# A helical minibinder against a DUF523 domain-containing protein

Let me begin with a leucine. It sat on a helix of our target, a DUF523 domain-containing protein, with lysines close by, and successive turns of the binder's first helix gathered around it. The binder was a helical miniprotein of 69 residues.

The target sequence: MKQEKVLVSACLLGIRTRYDGSASVSQKVLKLCKTKCCIPVCPEQLAGFSTPRPPMEFRGGDAECVLKGCGKIVRVESGEDVTLKMLKGAKEALKLLEITGGVAFAILKERSPSCGVNKVYVDGEIVDGTGIFAYLLKKEGVKVYSEEELS

The starting binder: NQEEERERLIEERLEFYDRAIEMYDAYEDEEEALEEIEEFLEQFRDSEAGRVVLDVIREELAQVEAANQ

Co-folded model of the target and the binder:
């Protein structure tokens, strides 16, 4: 009997994929994965960004603003525009939906420019908003939760 | 309705991004890829979606050109 498949930000499982080379392990996510088939994903690594890498954030607005043309994703320190590369990584990660035949839901790392579910950094501030990969998953009809929404 | 219109406009922009990504992957050299994408998108500058993506490509090209100096 096959377990439900769940997409999970790799760092929540203890895989060191974060921008500073760390993980952000969540014991609640690990516990859930004992009964679910958790599929780790890091859209930023799939984009070809290194680990570690310079931190990135939004300018002008979140993922929806980026897609409307009123926002972008930049490296914080240099100002380098990485919008196209981030979109490339997010679209690569979306292939997991096709490859797996679908997932029951996703659990993504909050505040990440790729994975943020309810909060992202825009112009140096935490605001309500959605990261690029989280936004695209929602558009595909996938339920998306952050690690902070687990009880 | 407004939500359906918003979704359709975003889908149009995503289609241009898909094309840009395909072209980006078709070249070994990043600067060359971005130059070719820019040239392609100029054909669609009268489209709002085309202009949005063109502006992104131009910013990235300028940064790559500066880095390759």
């Amino acid at each position: 009997m096959k377990q439900e498949k769940v997409l999970v930000s790799a760092c929540l499982l203890g895989i060191r994929t974060r921008y500073d080379g760390s993980a952000s392990v969540s014991q609640k996510v690990l516990k859930l994965c004992k009964t679910k088939c958790c599929i780790p994903v890091c859209p930023e690594q799939l984009a070809g960004f290194s680990t570690p890498r310079p931190p990135m954030e939004f300018r002008g607005g979140d993922a929806e603003c980026v897609l409307k043309g009123c926002g972008k994703i930049v490296r914080v320190e240099s100002g380098e525009d990485v919008t196209l590369k981030m979109l490339k990584g997010a679209k690569e990660a979306l292939k997991l939906l096709e490859i797996t035949g679908g997932v029951a839901f996703a659990i993504l790392k909050e505040r990440s420019p790729s994975c943020g579910v309810n909060k992202v950094y825009v112009d140096g501030e935490i605001v309500d908003g959605t990261g690029i990969f989280a936004y695209l998953l929602k558009k595909e009809g996938v339920k998306v939760y952050s690690e902070e929404e687990l009880s | 309705n407004q939500e359906e219109e918003r979704e359709r406009l975003i889908e149009e922009r995503l289609e241009f991004y898909d094309r840009a990504i395909e072209m980006y992957d078709a070249y070994e050299d990043e600067e060359e890829a971005l130059e070719e994408i820019e040239e392609f998108l100029e054909q669609f500058r009268d489209s709002e979606a085309g202009r949005v993506v063109l502006d992104v490509i131009r910013e990235e090209l300028a940064q790559v050109e500066a880095a390759n100096q």

That leucine was the target's L67. The binder's first helix ran across it and on toward L87, K88 and K91, while its third helix passed T83 and L84 and reached a target loop carrying E80 and D81. Every structure and every shift in binding I describe was computed, and none was measured. A script chose the changes, and each variant was built on, and compared with, the best design so far.

## The first helix beside L67

The first variant changed I to N at position 10 and D to Q at position 18, and its predicted affinity fell sharply. The binder's I10 had rested against the target's L67 and K139, and D18 had formed a salt bridge with K91. The variant had no reliable placement on the target. Giving up a hydrophobic side chain or a charge could each have hurt, and the pair could not tell us which did.

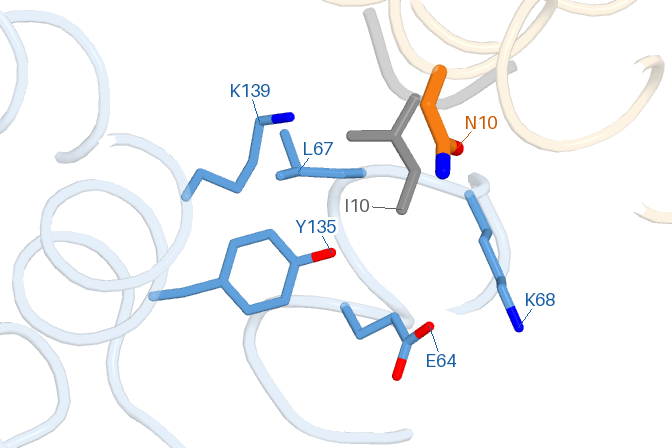
I to N at position 10, overlaid on the earlier pose near L67 and K139, with the old side chain gray, the new one orange and target residues blue. Dashes in these pictures mark polar contacts in a single prediction; the description keeps to bonds found in a majority of the models.

Changing L to N at position 14 strongly disfavored binding in the model. The binder's L14 had nestled among the target's L67, L136 and K139, and with asparagine there, no convincing complex emerged. Asparagine is close to leucine in size, but its amide needs hydrogen-bond partners, which this largely hydrophobic patch presumably could not supply.

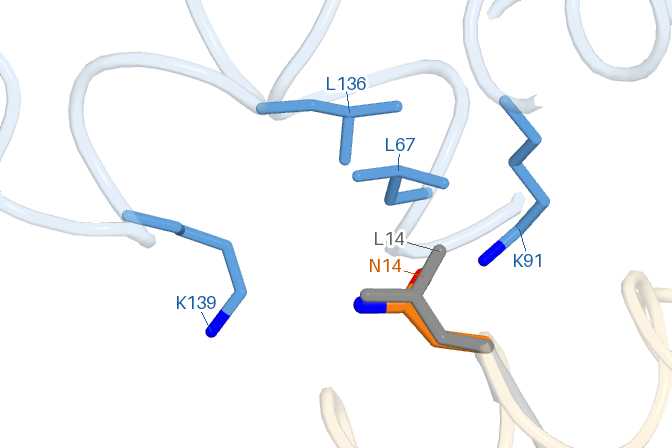
L to N at position 14, overlaid on the earlier pose among the target's L67, L136 and K139.

## The acidic loop and the L67 patch

The predicted effect of E to R at position 60 was strongly positive. In the binder's third helix, E60 had touched the target's L84 and hydrogen-bonded to the backbone of T83 and L84, but it also held a negative charge against D81. Arginine lay along E80 and D81 and formed a salt bridge with E80. The binder's Q63 gained a hydrogen bond to the target's G79 backbone, while its E30 lost a salt bridge with K85. Turning repulsion into attraction was the likely benefit, and this became the best design so far.

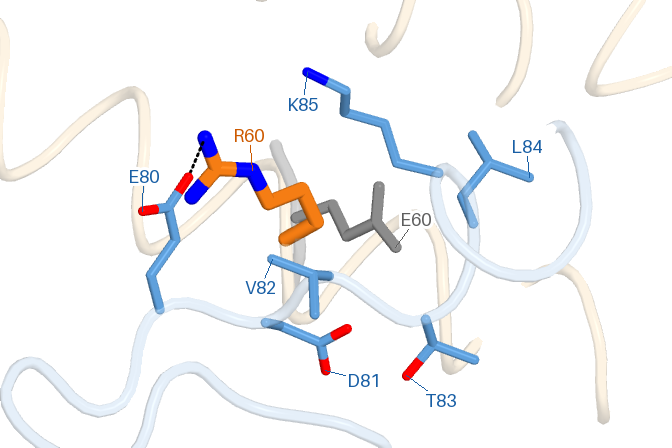
E to R at position 60, with the target's stretch from E80 to K85.

For the variant with I to T at position 10 and L to Q at position 14, computed affinity dropped steeply. T10 kept no lasting contact with the target. Q14 hydrogen-bonded to the target's K91 but gave up the leucine's packing on L67, L136 and K139, and the binder's E11 lost its salt bridge with K139. A new polar contact apparently could not repay the hydrophobic surface lost across these two positions.

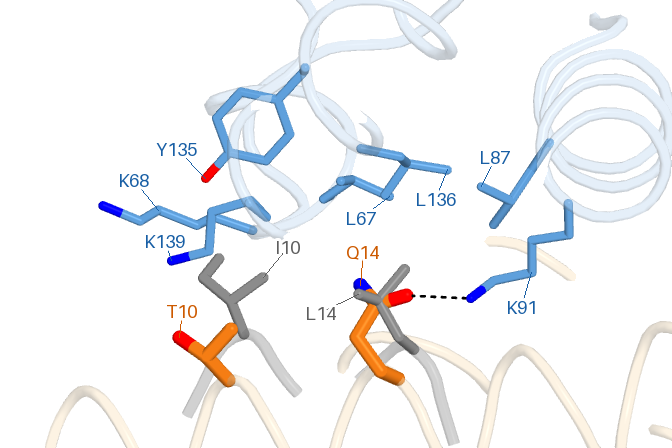
L to Q at position 14 and I to T at position 10, near the target's L67, K91, L136 and K139.

Changing Q to N at position 63 had an essentially neutral influence on predicted binding. The binder's Q63 had hydrogen-bonded to the backbone of the target's G79 and D81. The shorter amide kept the bond to D81 and still touched E80, which may have been enough. With nothing clearly gained, Q63 stayed.

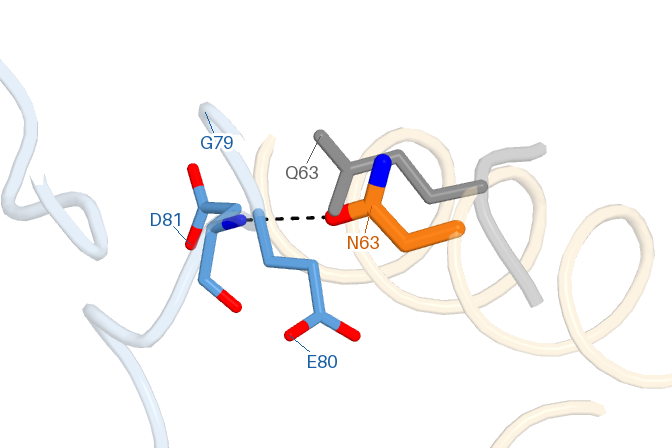
Q to N at position 63, beside the target's G79, E80 and D81.

The modelled effect of E to T at position 59 with R to S at position 60 was strongly negative. The binder's E59 had paired with the target's K72, though it also lay near the like-charged D81, and R60 had paired with E80. The variant found no dependable pose. Short, neutral side chains could replace neither salt bridge, though the blame could not be divided between them.

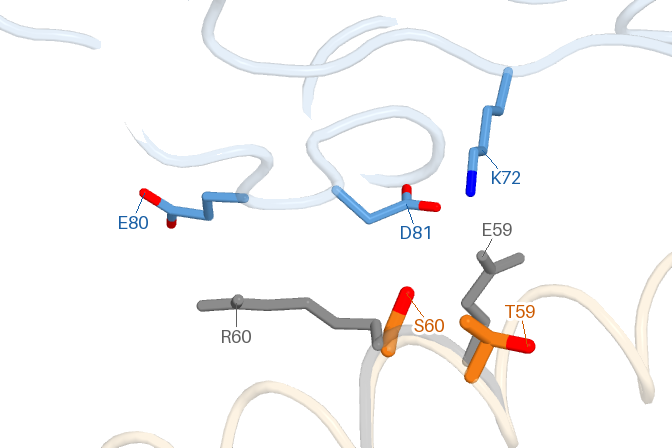
E to T at position 59 and R to S at position 60, overlaid on the earlier pose near the target's K72, E80 and D81.

With R to Y at position 60, predicted affinity fell a long way. The tyrosine left the target's E80 and D81 and settled against L84 and K85. It still found a surface, but the salt bridge with E80 was gone. I took this to mean that arginine's charge mattered here, and that bulk was no substitute.

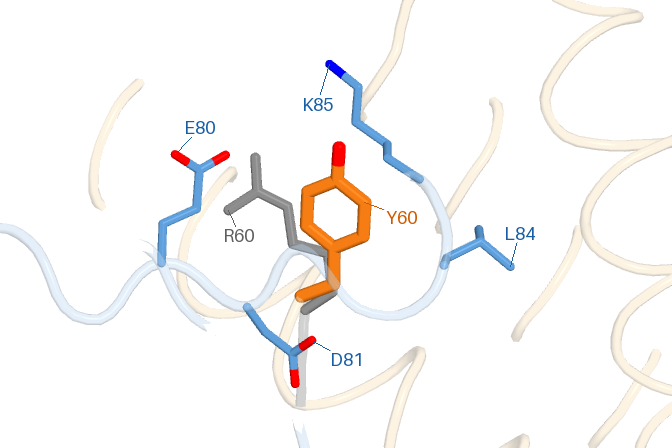
R to Y at position 60, with the target's E80, D81, L84 and K85.

## Across the face from K139 to L84

Changing E to D at position 11 and L to I at position 34 weighed heavily against binding in the prediction. D11 kept the salt bridge with the target's K139, and I34, in the binder's second helix, only grazed L84, as the leucine had. The losses lay in the third helix, where V52 came off the target's K68 and G69, and I57 off L84. The branched isoleucine may have shifted the binder's helices, but the contacts at the changed positions did not explain the result.

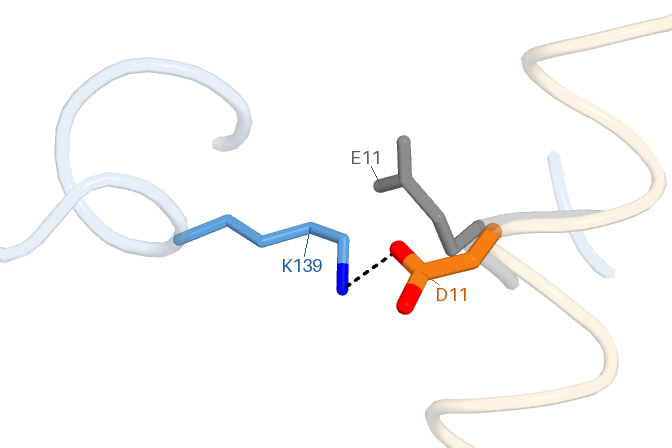
E to D at position 11, beside the target's K139.

The computed effect of D to E at position 18 with Y to W at position 24 was negative, and large. The binder's D18 had paired with the target's K91, and Y24 had leaned on L84. Both changes kept the chemical class and added size, yet no trustworthy complex resulted. A longer acid or a wider ring may have fitted poorly, but neither was tested alone.

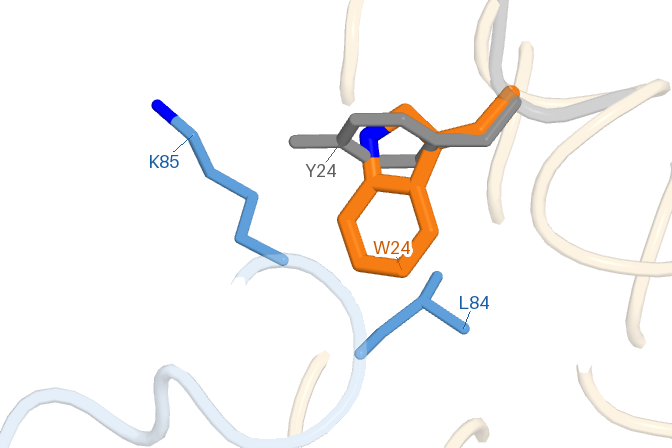
Y to W at position 24, overlaid on the earlier pose by the target's L84 and K85.

For E to K at position 59 with Q to V at position 63, expected affinity dropped markedly. The model could not place this variant with confidence. Lysine might have suited the target's D81, but it put a positive charge where E59 had paired with K72. Valine, meanwhile, had no amide to repeat Q63's hydrogen bonds to the loop backbone. Either could have contributed.

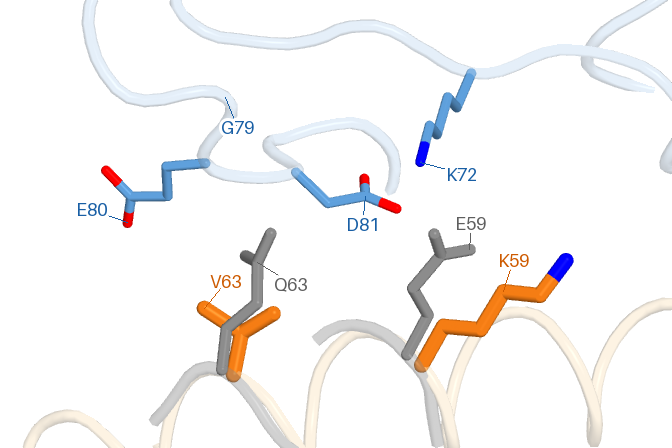
Q to V at position 63 and E to K at position 59, with the target's K72, G79, E80 and D81.

Changing V to L at position 56 greatly disfavored predicted binding. The leucine touched the target's T83, just as the valine had. Elsewhere, though, the binder's Y17 lost its packing on L84, D18 on K91, and V52 on G69. Those scattered losses suggested a tight spot, where a slightly larger side chain nudged the binder out of position.

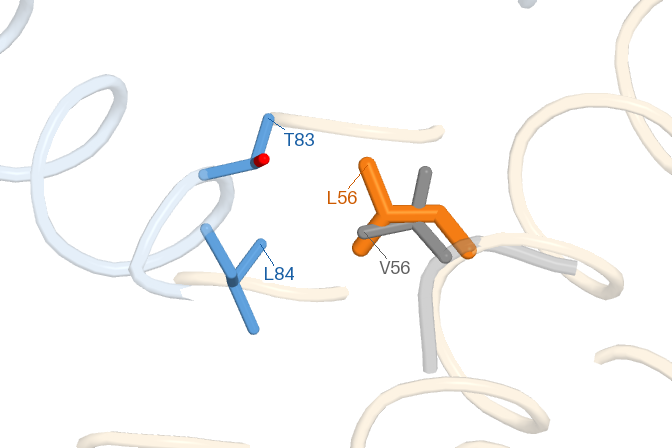
V to L at position 56, next to the target's T83 and L84.

The predicted effect of Y to V at position 24 with I to Y at position 57 was severely negative. Both original side chains had packed on the target's L84, from the binder's first and third helices, and the variant had no credible pose. Shrinking one while enlarging the other probably spoiled their joint fit around that leucine.

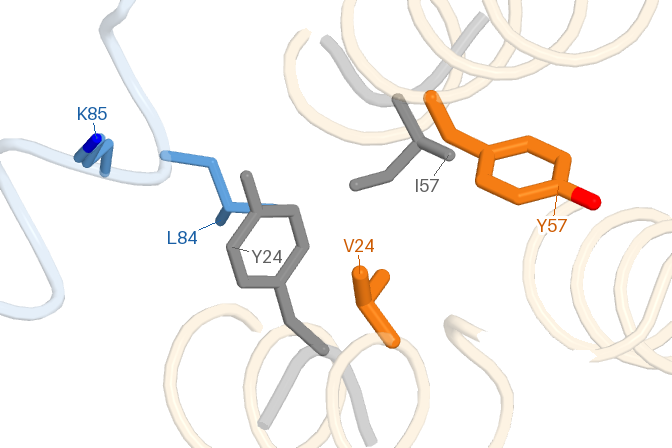
Y to V at position 24 and I to Y at position 57, around the target's L84 and K85.

With D to N at position 18, modelled affinity fell substantially. Here was a clean comparison, because asparagine has nearly the shape of aspartate without its charge. N18 still touched the target's K91, but the salt bridge disappeared, and the binder's Y17 and I57 slipped off L84. The charge pair seemed to help seat the binder as a whole.

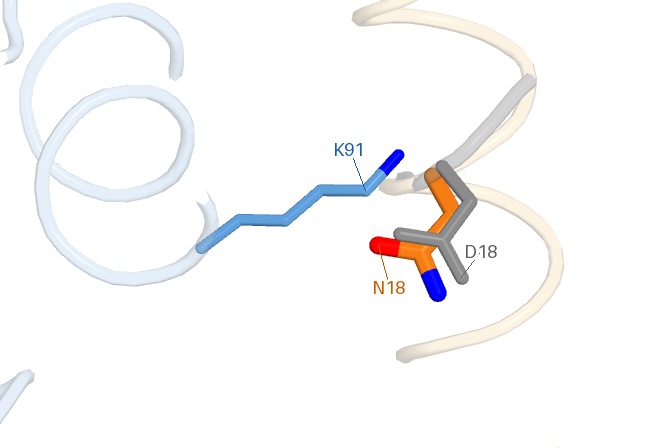
D to N at position 18, facing the target's K91.

## Around L67 and K68

Changing E to D at position 11 and R to T at position 13 favored binding in the model. D11 preserved the salt bridge with the target's K139. R13 had lain against the target's K68, whereas T13 packed on L67 and kept the hydrogen bond to its backbone. The binder's L9 and I10 now reached K68, and I10 also met E64. Removing a long, positive side chain from beside a lysine plausibly let the helix settle closer, although neither change was tried alone. Both were carried forward in the new best design so far.

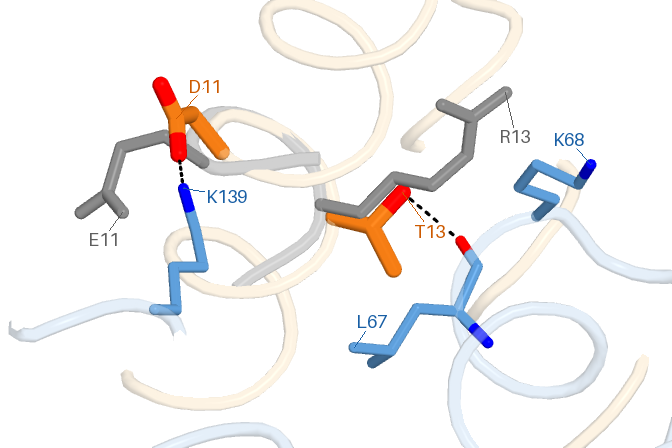
R to T at position 13 and E to D at position 11, with the target's L67, K68 and K139.

The computed effect of L to R at position 9 with L to V at position 34 was sharply negative. The binder's L9 had packed on the target's K68, while L34 had only brushed L84. No well-defined complex remained. Arginine may have been repelled by that lysine, or valine may have disturbed the binder's own packing.

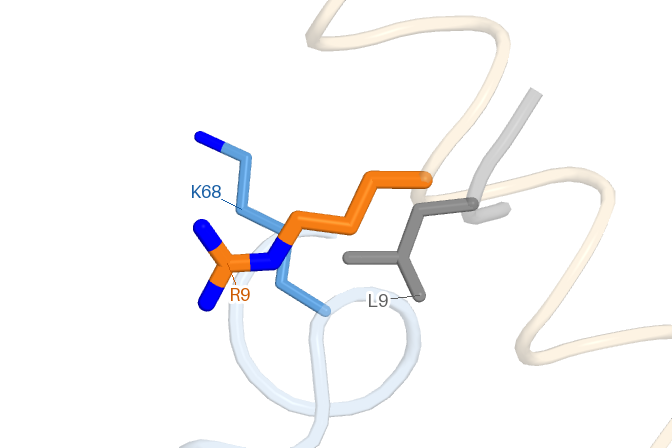
L to R at position 9, beside the target's K68.

For L to D at position 14 with Y to P at position 24, predicted affinity fell steeply, and the binder had no secure placement. Aspartate put a charge where L14 had met the target's L67, L136 and K139. Proline removed the ring that had covered L84 and K85, and it tends to break helices. Either seemed capable of doing the damage.

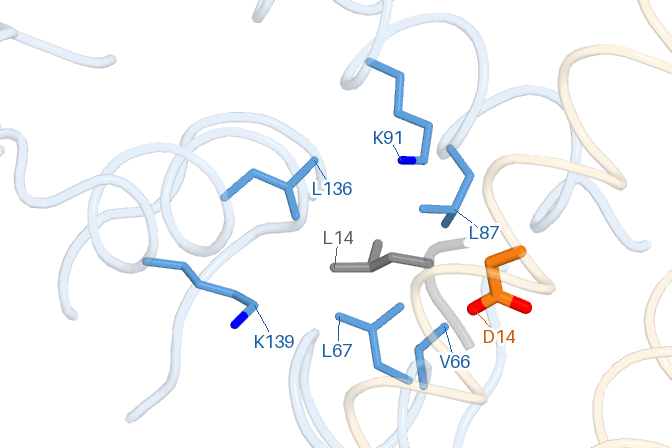
L to D at position 14, overlaid on the earlier pose near the target's L67, L136 and K139.

## The site as a whole

The best design overall carried E to D at position 11, R to T at position 13 and E to R at position 60. Its modelled interface was confident, and it was predicted to bind far better than the start.

Its sequence: NQEEERERLIDETLEFYDRAIEMYDAYEDEEEALEEIEEFLEQFRDSEAGRVVLDVIRERLAQVEAANQ

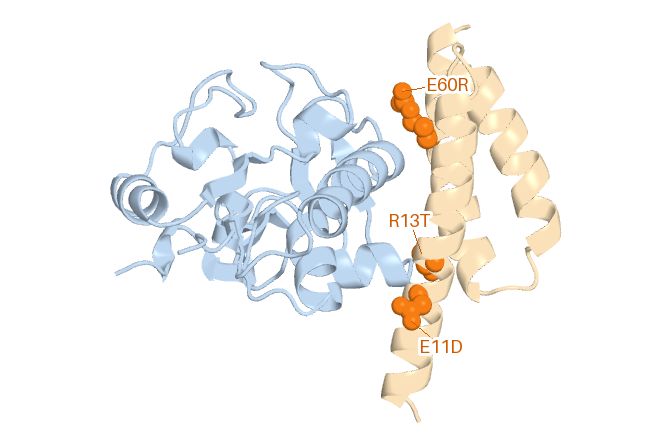
The final complex, with the target pale blue, the binder pale orange and the side chains changed from the start as orange spheres.

So what did this target want? The predictions favored hydrophobic side chains over its L67 and L136, most clearly leucine at binder position 14, with I10 and Y17 alongside. They favored aspartate at 18 facing K91, arginine at 60 facing E80, and the compact valine at 56 against T83. Either amide served at 63. On evidence from paired changes only, they also favored threonine at 13 with aspartate at 11, and keeping L9 by K68, E59 by K72, and Y24 and I57 around L84.

The things to avoid, by these predictions, were polar side chains at 14, a neutral amide at 18, extra bulk at 56, and an acid or an aromatic ring at 60.